# Designing a nanobody against a histidine phosphatase family protein

The target was a histidine phosphatase family protein from Actinomycetes.

Target sequence: MVIRHAEKPEGKHDKPYGITADGEVDKESLTVTGWQRAGALAELFDPVQGQIRAGLRTPDRIYASTPDKATMGKEGSNSLRPVETVTPLAQKLGKPVDQSFGHGQEAALAKAVTAQHGTTLISWQHGRIPAIAEALGVVRPAVPRKWADNRFDEVWVFTREGNTWRFSQVPQLVLAGDVPAPIT

Starting nanobody, numbered sequentially along the chain: EVQLLESGGGEVQPGGSLRLSCAASGFTVRTYPLSWYRQAPGKQREWVSTIQLASLAFYAESVKGRFTISRDNAKNTLYLQMSSLRAEDTAVYYCAKNPKYYFAPTDNDFAYWGQGTLVTVKP

Here is the predicted structure of the unmutated complex.
């Protein structure tokens, strides 16, 4: 299962501002709306009551893109949003978040994940999610070429079937304004 | 240069409390997992606790519910709040900078360690 990190500060004015887990302003962190989504994902993927939504499973492992831009750039402005998005779920499950891979390492991530059994949740930057899908190999039906810039509310589900992968989309529908429509 | 400096160790009675500090320099504690380890005399070093990014924390079963790991990004410092201390907690305590994704509790392949701070719990 692959998700985009939750809502981020918008535009060059970075408003509403991102906030750390400790309540400090940080442009590399989730907005309040993003934290509301992160909290709701803990219920979506590990429900207290009832069954998990059809097409989803409680993950055995969680990956988030590493904030390692300091090795690639001078800014040191590395996004915490991928790990923040899955932190409430990870805390609820008592599971670590694996950040062995980051932006540009999607093929290595896919190799590591596909060598394992069980269900994996991946929190990633939307511009690189299609590269994860491509690294899986043969996927049916065809995966959208882009994860749309305005979508934070979808789950891309890849289910292994022999030597190929079945692709489906499950809408999150956890915040007001979330839509049931798949990314196209 | 990466440096880690532990402090706050000392002598305490059983059931007492101590707060260990680890001042970091040469990197920011915000973007790296950080761990506490301990080594009792004549024993192998053992994992105590790890804090991941976004303050997600894990503990060895022997300290769960008694110890709390935290960090202060503004002071670039890692903490270990220890309570309900027991004689078996007597050890030299080390902080360590994790590899970015090395969280395995049994993996001690860390390149950067502090000098340690001694905690003694008297019987």
């Amino acid at each position: 299962m692959v998700i985009r990190h939750a809502e981020k500060p918008e535009g060059k004015h970075d408003k509403p501002y991102g906030i750390t887990a400790d309540g400090e302003v940080d442009k590399e962190s989730l907005t309040v709306t993003g934290w509301q989504r992160a909290g709701a994902l803990a219920e979506l993927f590990d429900p207290v009551q009832g069954q998990i939504r059809a097409g989803l499973r409680t993950p055995d492992r969680i990956y988030a893109s590493t904030p390692d831009k300091a090795t690639m750039g001078k800014e040191g402005s590395n996004s915490l949003r991928p790990v923040e998005t899955v932190t409430p779920l990870a805390q609820k499950l008592g599971k670590p978040v694996d950040q062995s891979f980051g932006h540009g390492q999607e093929a290595a991530l896919a190799k590591a994940v596909t060598a394992q059994h069980g269900t994996t949740l991946i929190s990633w930057q939307h511009g690189r999610i299609p590269a994860i899908a491509e690294a899986l190999g043969v996927v049916r039906p065809a995966v959208p070429r882009k994860w749309a810039d305005n979508r934070f509310d979808e789950v891309w589900v890849f289910t292994r079937e022999g030597n190929t992968w079945r692709f489906s989309q499950v809408p999150q529908l956890v915040l007001a304004g979330d839509v049931p429509a798949p990314i196209t | 240069e990466v440096q880690l400096l532990e402090s706050g160790g000392g002598e305490v009675q059983p059931g007492g409390s101590l707060r260990l500090s680890c001042a970091a320099s040469g990197f920011t504690v915000r973007t790296y997992p950080l761990s506490w380890y301990r080594q009792a005399p004549g024993k192998q070093r053992e994992w105590v606790s790890t804090i991941q990014l976004a303050s997600l924390a894990f503990y060895a079963e022997s300290v769960k519910g008694r110890f709390t790991i935290s960090r202060d990004n503004a002071k670039n410092t890692l903490y270990l709040q220890m309570s309900s201390l027991r004689a078996e907690d007597t050890a030299v305590y080390y902080c360590a900078k994790n590899p970015k994704y090395y969280f395995a509790p049994t993996d001690n392949d860390f390149a950067y360690w502090g000098q340690g701070t001694l905690v003694t719990v008297k019987p």

No experiments stand behind these structures or binding outcomes; all are computed predictions.

Round 1. If I had to sum up the predicted effect of p.Tyr101Asn with p.Asp107Glu in a word, it would be "better". In the binder's CDR3 loop, Tyr101 had rested against target Gln99 and Ser100, whereas the smaller Asn touched only Ser100. Position 107 made no lasting contact either way. Elsewhere, binder Arg30 gained a hydrogen bond to the backbone of target Asn78. Neither mutation could be credited alone, and the pair became the reference, the best design so far.

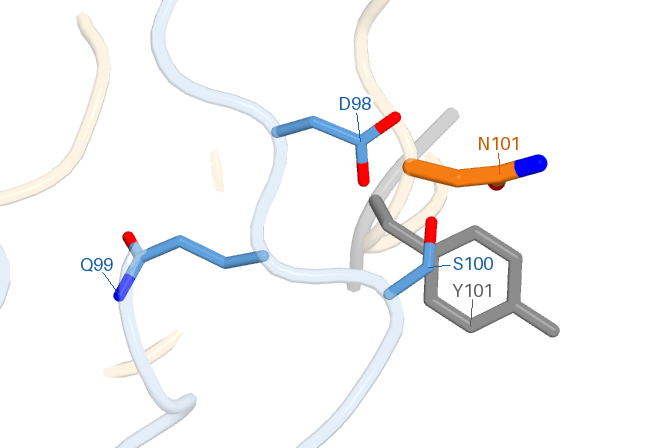
Binder p.Tyr101Asn, with the old side chain in gray, the new one in orange, and target Asp98, Gln99 and Ser100 in blue. Each close-up shows one of several predicted models, with close polar atoms joined by dashes; only those that persist from model to model count as bonds in the text.

Round 2. Compared with the reference, p.Leu53Ile with p.Phe58Leu in CDR2 produced looser predicted binding. Binder Leu58 kept the phenylalanine's contacts with target Gly94, Lys95 and Pro96. Ile53, however, reached only target Pro67, where leucine had also covered Leu80 and Val83. Neighboring CDR2 residues gained contacts, while binder Arg30 and Thr31 lost some. Poorer hydrophobic packing may have contributed, and both mutations were dropped.

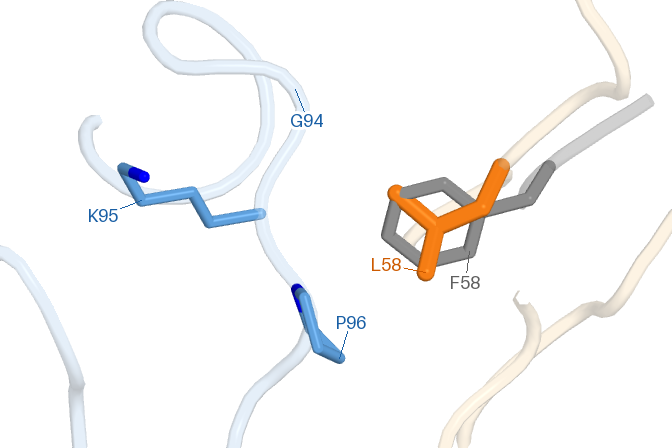
Binder p.Phe58Leu beside target Gly94, Lys95 and Pro96.

Round 3. Introducing p.Leu53Ile with p.Asn101His brought a decline in predicted binding. Binder His101 traded contact with target Ser100 for packing against Gln99 and a hydrogen bond to Thr66. Binder Ile53 again missed target Leu80, and binder Arg30 lost its bond to target Asn78. Isoleucine branches closer to the backbone than leucine and may have fitted this patch less well, though it was never tested alone. The reference stood.

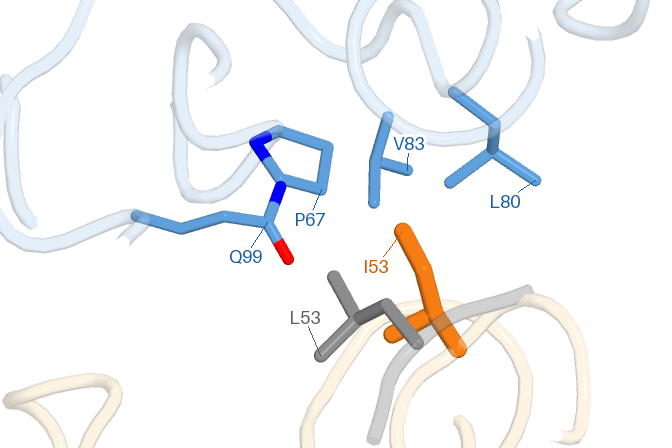
Binder p.Leu53Ile with target Pro67, Leu80, Val83 and Gln99.

Round 4. Two CDR3 mutations, p.Tyr102Phe and p.Phe103Met, left predicted binding about as it was. Binder position 102 went from no stable contact to grazing target Pro96 and Val97. Position 103 exchanged a faint touch on target Pro96 for packing against Asp98, and binder Gln52 added contact with target Val97. These rearrangements brought no clear benefit and were not kept.

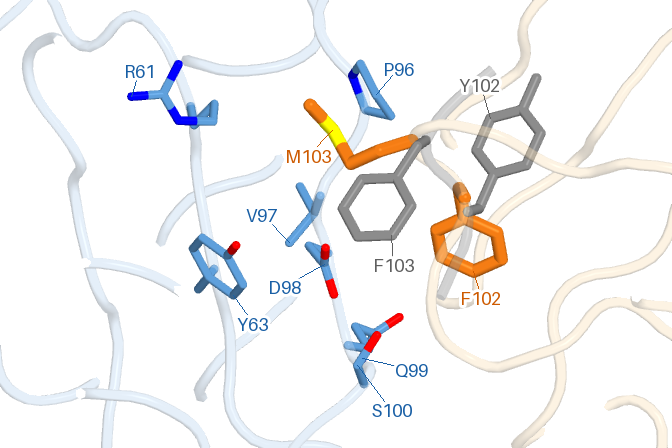
Binder p.Tyr102Phe and p.Phe103Met near target Pro96, Val97 and Asp98.

Round 5. In the computational screen, p.Gln52Glu with p.Asn101Gly was predicted to weaken binding greatly. Binder Gln52, in CDR2, had lain against target Pro96 and hydrogen-bonded to the backbone of Val97, while binder Asn101 had touched target Ser100. The variant could not be placed reliably, so its contacts were unknown. Glutamate lacks glutamine's hydrogen bond donor and glycine makes loops more flexible; either might have hurt. Both were discarded.

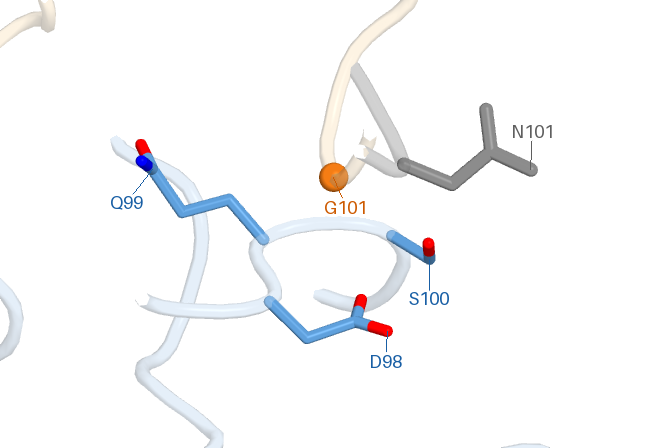
Binder p.Asn101Gly with target Asp98, Gln99 and Ser100.

Round 6. The p.Gln52Phe variant was predicted to bind far worse and was rejected. The ring still met target Pro96 but could not hydrogen-bond to the Val97 backbone. Binder Leu53 picked up target Gln99, and binder Asn101 let go of target Ser100. This single mutation suggested that packing at position 52 was no substitute for the amide's polar bond.

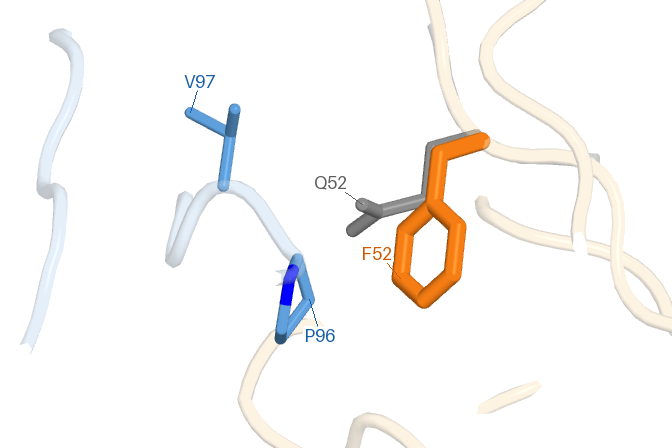
Binder p.Gln52Phe beside target Pro96 and Val97.

Round 7. In two words, the prediction for p.Arg30Trp with p.Gln52Trp was "far worse". Binder Arg30, in CDR1, had formed a salt bridge with target Asp26, bonded to the Asn78 backbone and leaned on Leu80. Bulky, neutral tryptophans could supply neither that charge nor the amide of binder Gln52. No trustworthy complex emerged to confirm this explanation, and the reference stayed.

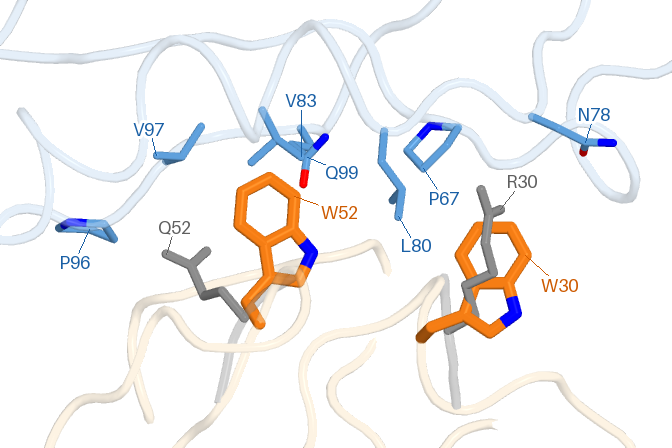
Binder p.Arg30Trp and p.Gln52Trp, laid onto the earlier design's pose, near target Asn78, Leu80, Pro96 and Val97.

Round 8. Set against the reference, p.Arg30Lys with p.Asn101Asp gave much looser modelled binding. Binder Lys30 kept the positive charge and the contact with target Leu80, yet lost both the Asp26 salt bridge and the Asn78 bond. Binder Asp101 only brushed target Asp98 and Ser100. Lysine's shorter reach, repulsion between the aspartates at binder 101 and target 98, or both may have been responsible. Neither mutation was retained.

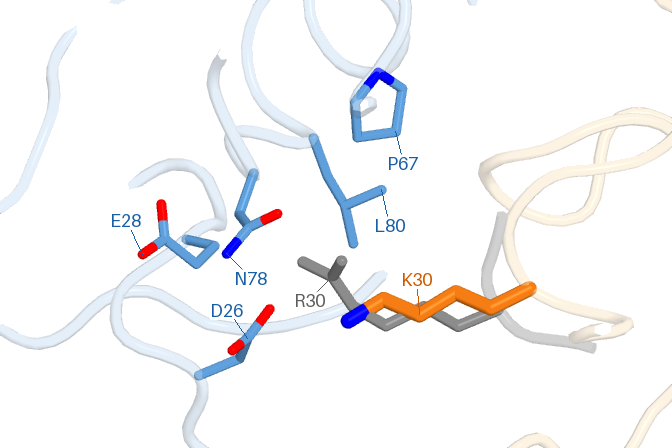
Binder p.Arg30Lys with target Asp26, Asn78 and Leu80.

Round 9. Introducing p.Gln52Ile alone led to a steep decline in predicted binding, and it was set aside. There was no dependable structure to inspect. Still, isoleucine's side chain cannot reproduce glutamine's hydrogen bond to target Val97, so the result fitted the reading from round 6.

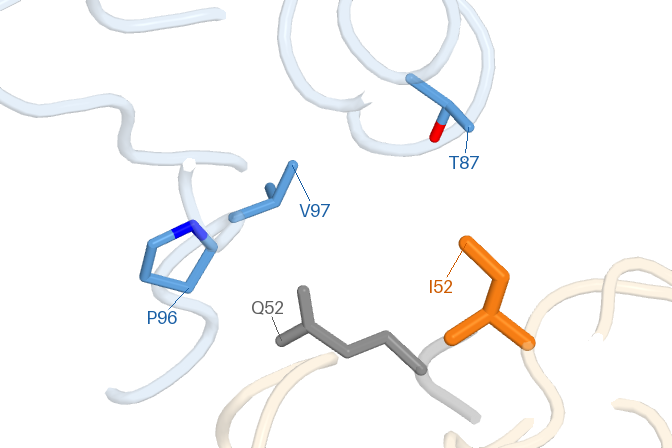
Binder p.Gln52Ile near target Thr87, Pro96 and Val97.

Round 10. A CDR2 mutation, p.Ser55His, weakened predicted binding. Binder Ser55 had hydrogen-bonded to target Asp22, which histidine merely skimmed, and binder Asn101 lost touch with target Ser100. A small hydroxyl probably suited that carboxylate better than a ring did, and serine stayed.

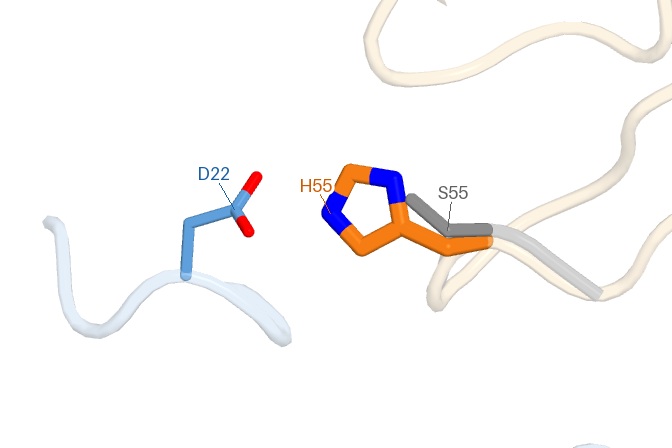
Binder p.Ser55His beside target Asp22, with the old binder laid onto the new pose.

Round 11. The screen predicted that p.Gln52Phe with p.Leu53His would weaken binding sharply. Phenylalanine removed the amide that bonded to target Val97, and polar histidine replaced a leucine nestled among target Pro67, Leu80 and Val83. The new contacts could not be modelled with confidence. Since p.Gln52Phe had been very costly alone, histidine's share was unclear, and the pair was dropped.

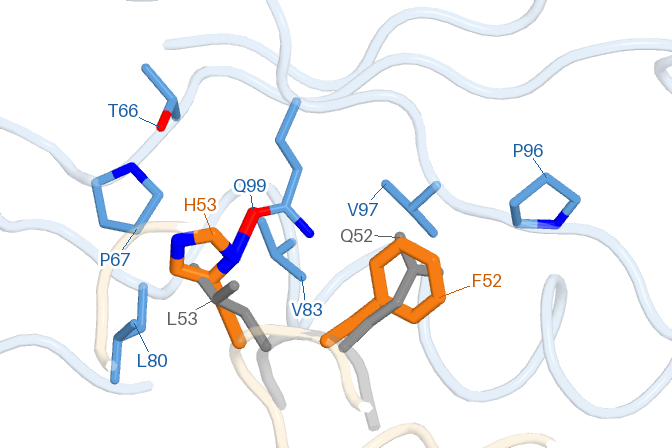
Binder p.Gln52Phe and p.Leu53His with target Pro67, Leu80, Val83, Pro96 and Val97.

Round 12. The p.Arg30Tyr variant was expected to bind worse than the reference. Tyrosine held on to target Leu80 but gave up the Asp26 salt bridge and the Asn78 hydrogen bond. Binder Thr31 and Asn101 also lost their contacts with target Pro67 and Ser100, respectively. As with lysine, packing without arginine's polar interactions seemed insufficient, and arginine remained.

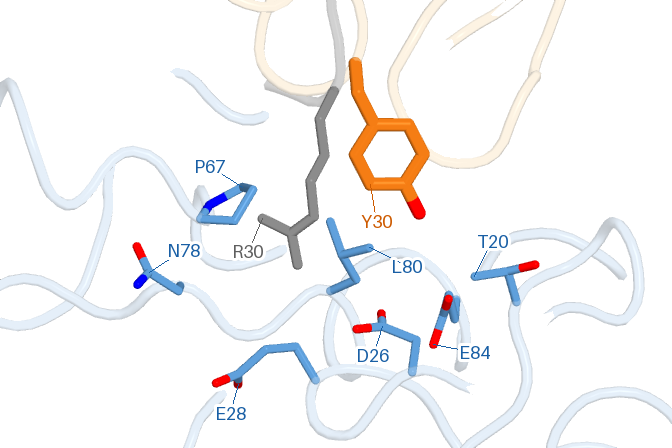
Binder p.Arg30Tyr near target Asp26, Asn78 and Leu80.

Round 13. In a word, the computed result for p.Thr31Tyr with p.Pro105Arg was "better". In CDR1, binder Thr31 had touched target Pro67, and the larger tyrosine spanned both Pro67 and Leu80. Binder Arg30 gave up target Leu80 and Asn78 but kept its salt bridge. Position 105, in CDR3, had no persistent contact before or after. Broader hydrophobic coverage by the ring was a plausible cause, although the mutations were not separated. Together they became the new reference.

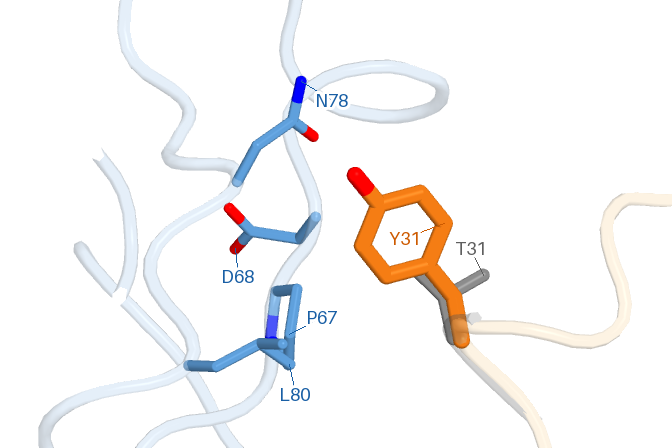
Binder p.Thr31Tyr with target Pro67, Asp68, Asn78 and Leu80.

Round 14. Compared with that reference, p.Pro33Tyr in CDR1 produced tighter predicted binding. Proline had made no regular contact, whereas tyrosine hydrogen-bonded to the backbone of target Val97 and both bonded to and lay against Gln99. Binder Leu53 also reached target Gln99, and binder Asn101 gained hydrogen bonds to target Thr66 and, backbone to backbone, Gln99. Binder Lys100 lost its bonds to target Thr66 and Pro67, but the new network apparently outweighed that. The mutation joined the reference.

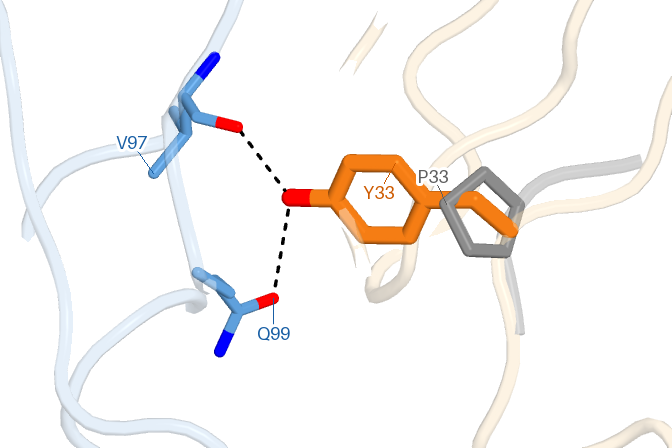
Binder p.Pro33Tyr beside target Val97 and Gln99.

Round 15. Introducing p.Tyr33Pro with p.Asn101His caused a decline in predicted binding. Restoring proline erased the tyrosine's bonds to target Val97 and Gln99. Binder His101 rested on target Ser100, without asparagine's hydrogen bonds to Thr66, Gln99 and Ser100. Binder Leu53 lost target Gln99, while binder Arg30 regained target Leu80. This supported the value of the polar network without apportioning the loss, and the reference was kept.

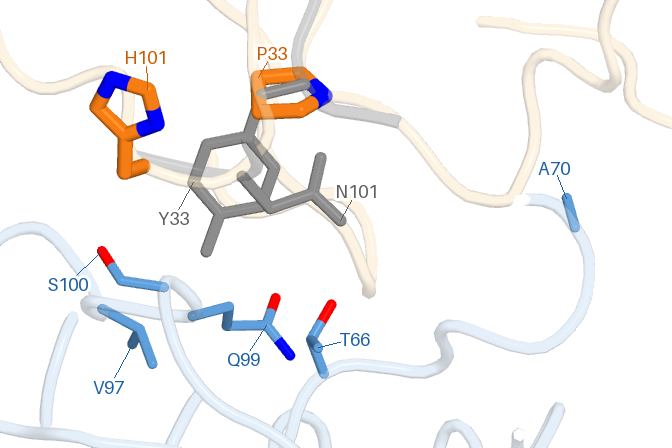
Binder p.Tyr33Pro and p.Asn101His with target Thr66, Val97, Gln99 and Ser100.

The best design overall came from round 14 and carried p.Thr31Tyr, p.Pro33Tyr, p.Tyr101Asn, p.Pro105Arg and p.Asp107Glu. It was predicted to bind far better than the starting nanobody, with moderate confidence in the modelled interface.

Final sequence: EVQLLESGGGEVQPGGSLRLSCAASGFTVRYYYLSWYRQAPGKQREWVSTIQLASLAFYAESVKGRFTISRDNAKNTLYLQMSSLRAEDTAVYYCAKNPKNYFARTENDFAYWGQGTLVTVKP

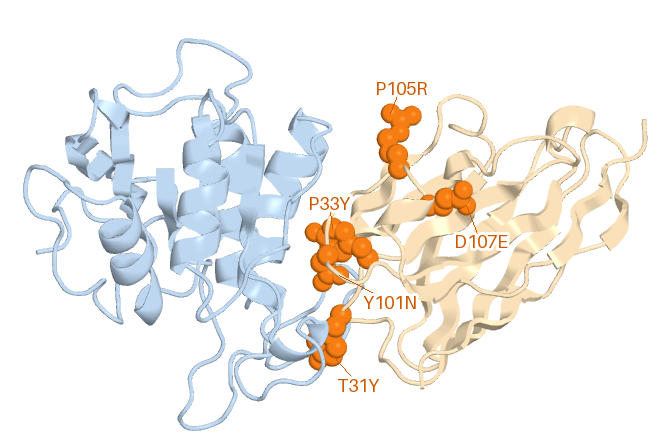
The whole final complex, with the target in pale blue, the binder in pale orange and side chains that differ from the start as orange spheres.

The predictions favored a binder that hydrogen-bonded to the target stretch from Val97 to Ser100. That meant glutamine at binder position 52 and tyrosine at 33, both supported by single mutations. Binder Asn101 joined this network, though it was never varied alone. The target's acidic residues were best met by binder Arg30, facing Asp26, and Ser55, which bonded to Asp22 in an earlier reference.

Around target Pro67 and Leu80, the predictions favored leucine at binder position 53 and tyrosine at 31, on evidence from paired mutations. Binder Ala54 and Leu56 covered the target helix from Glu84 to Gln91 but went untested, and binder Phe58 lay across target Gly94 to Pro96. The changes to avoid, by these predictions, were hydrophobic replacements for Gln52, histidine at 55, and giving up Arg30, whose salt bridge even lysine did not preserve.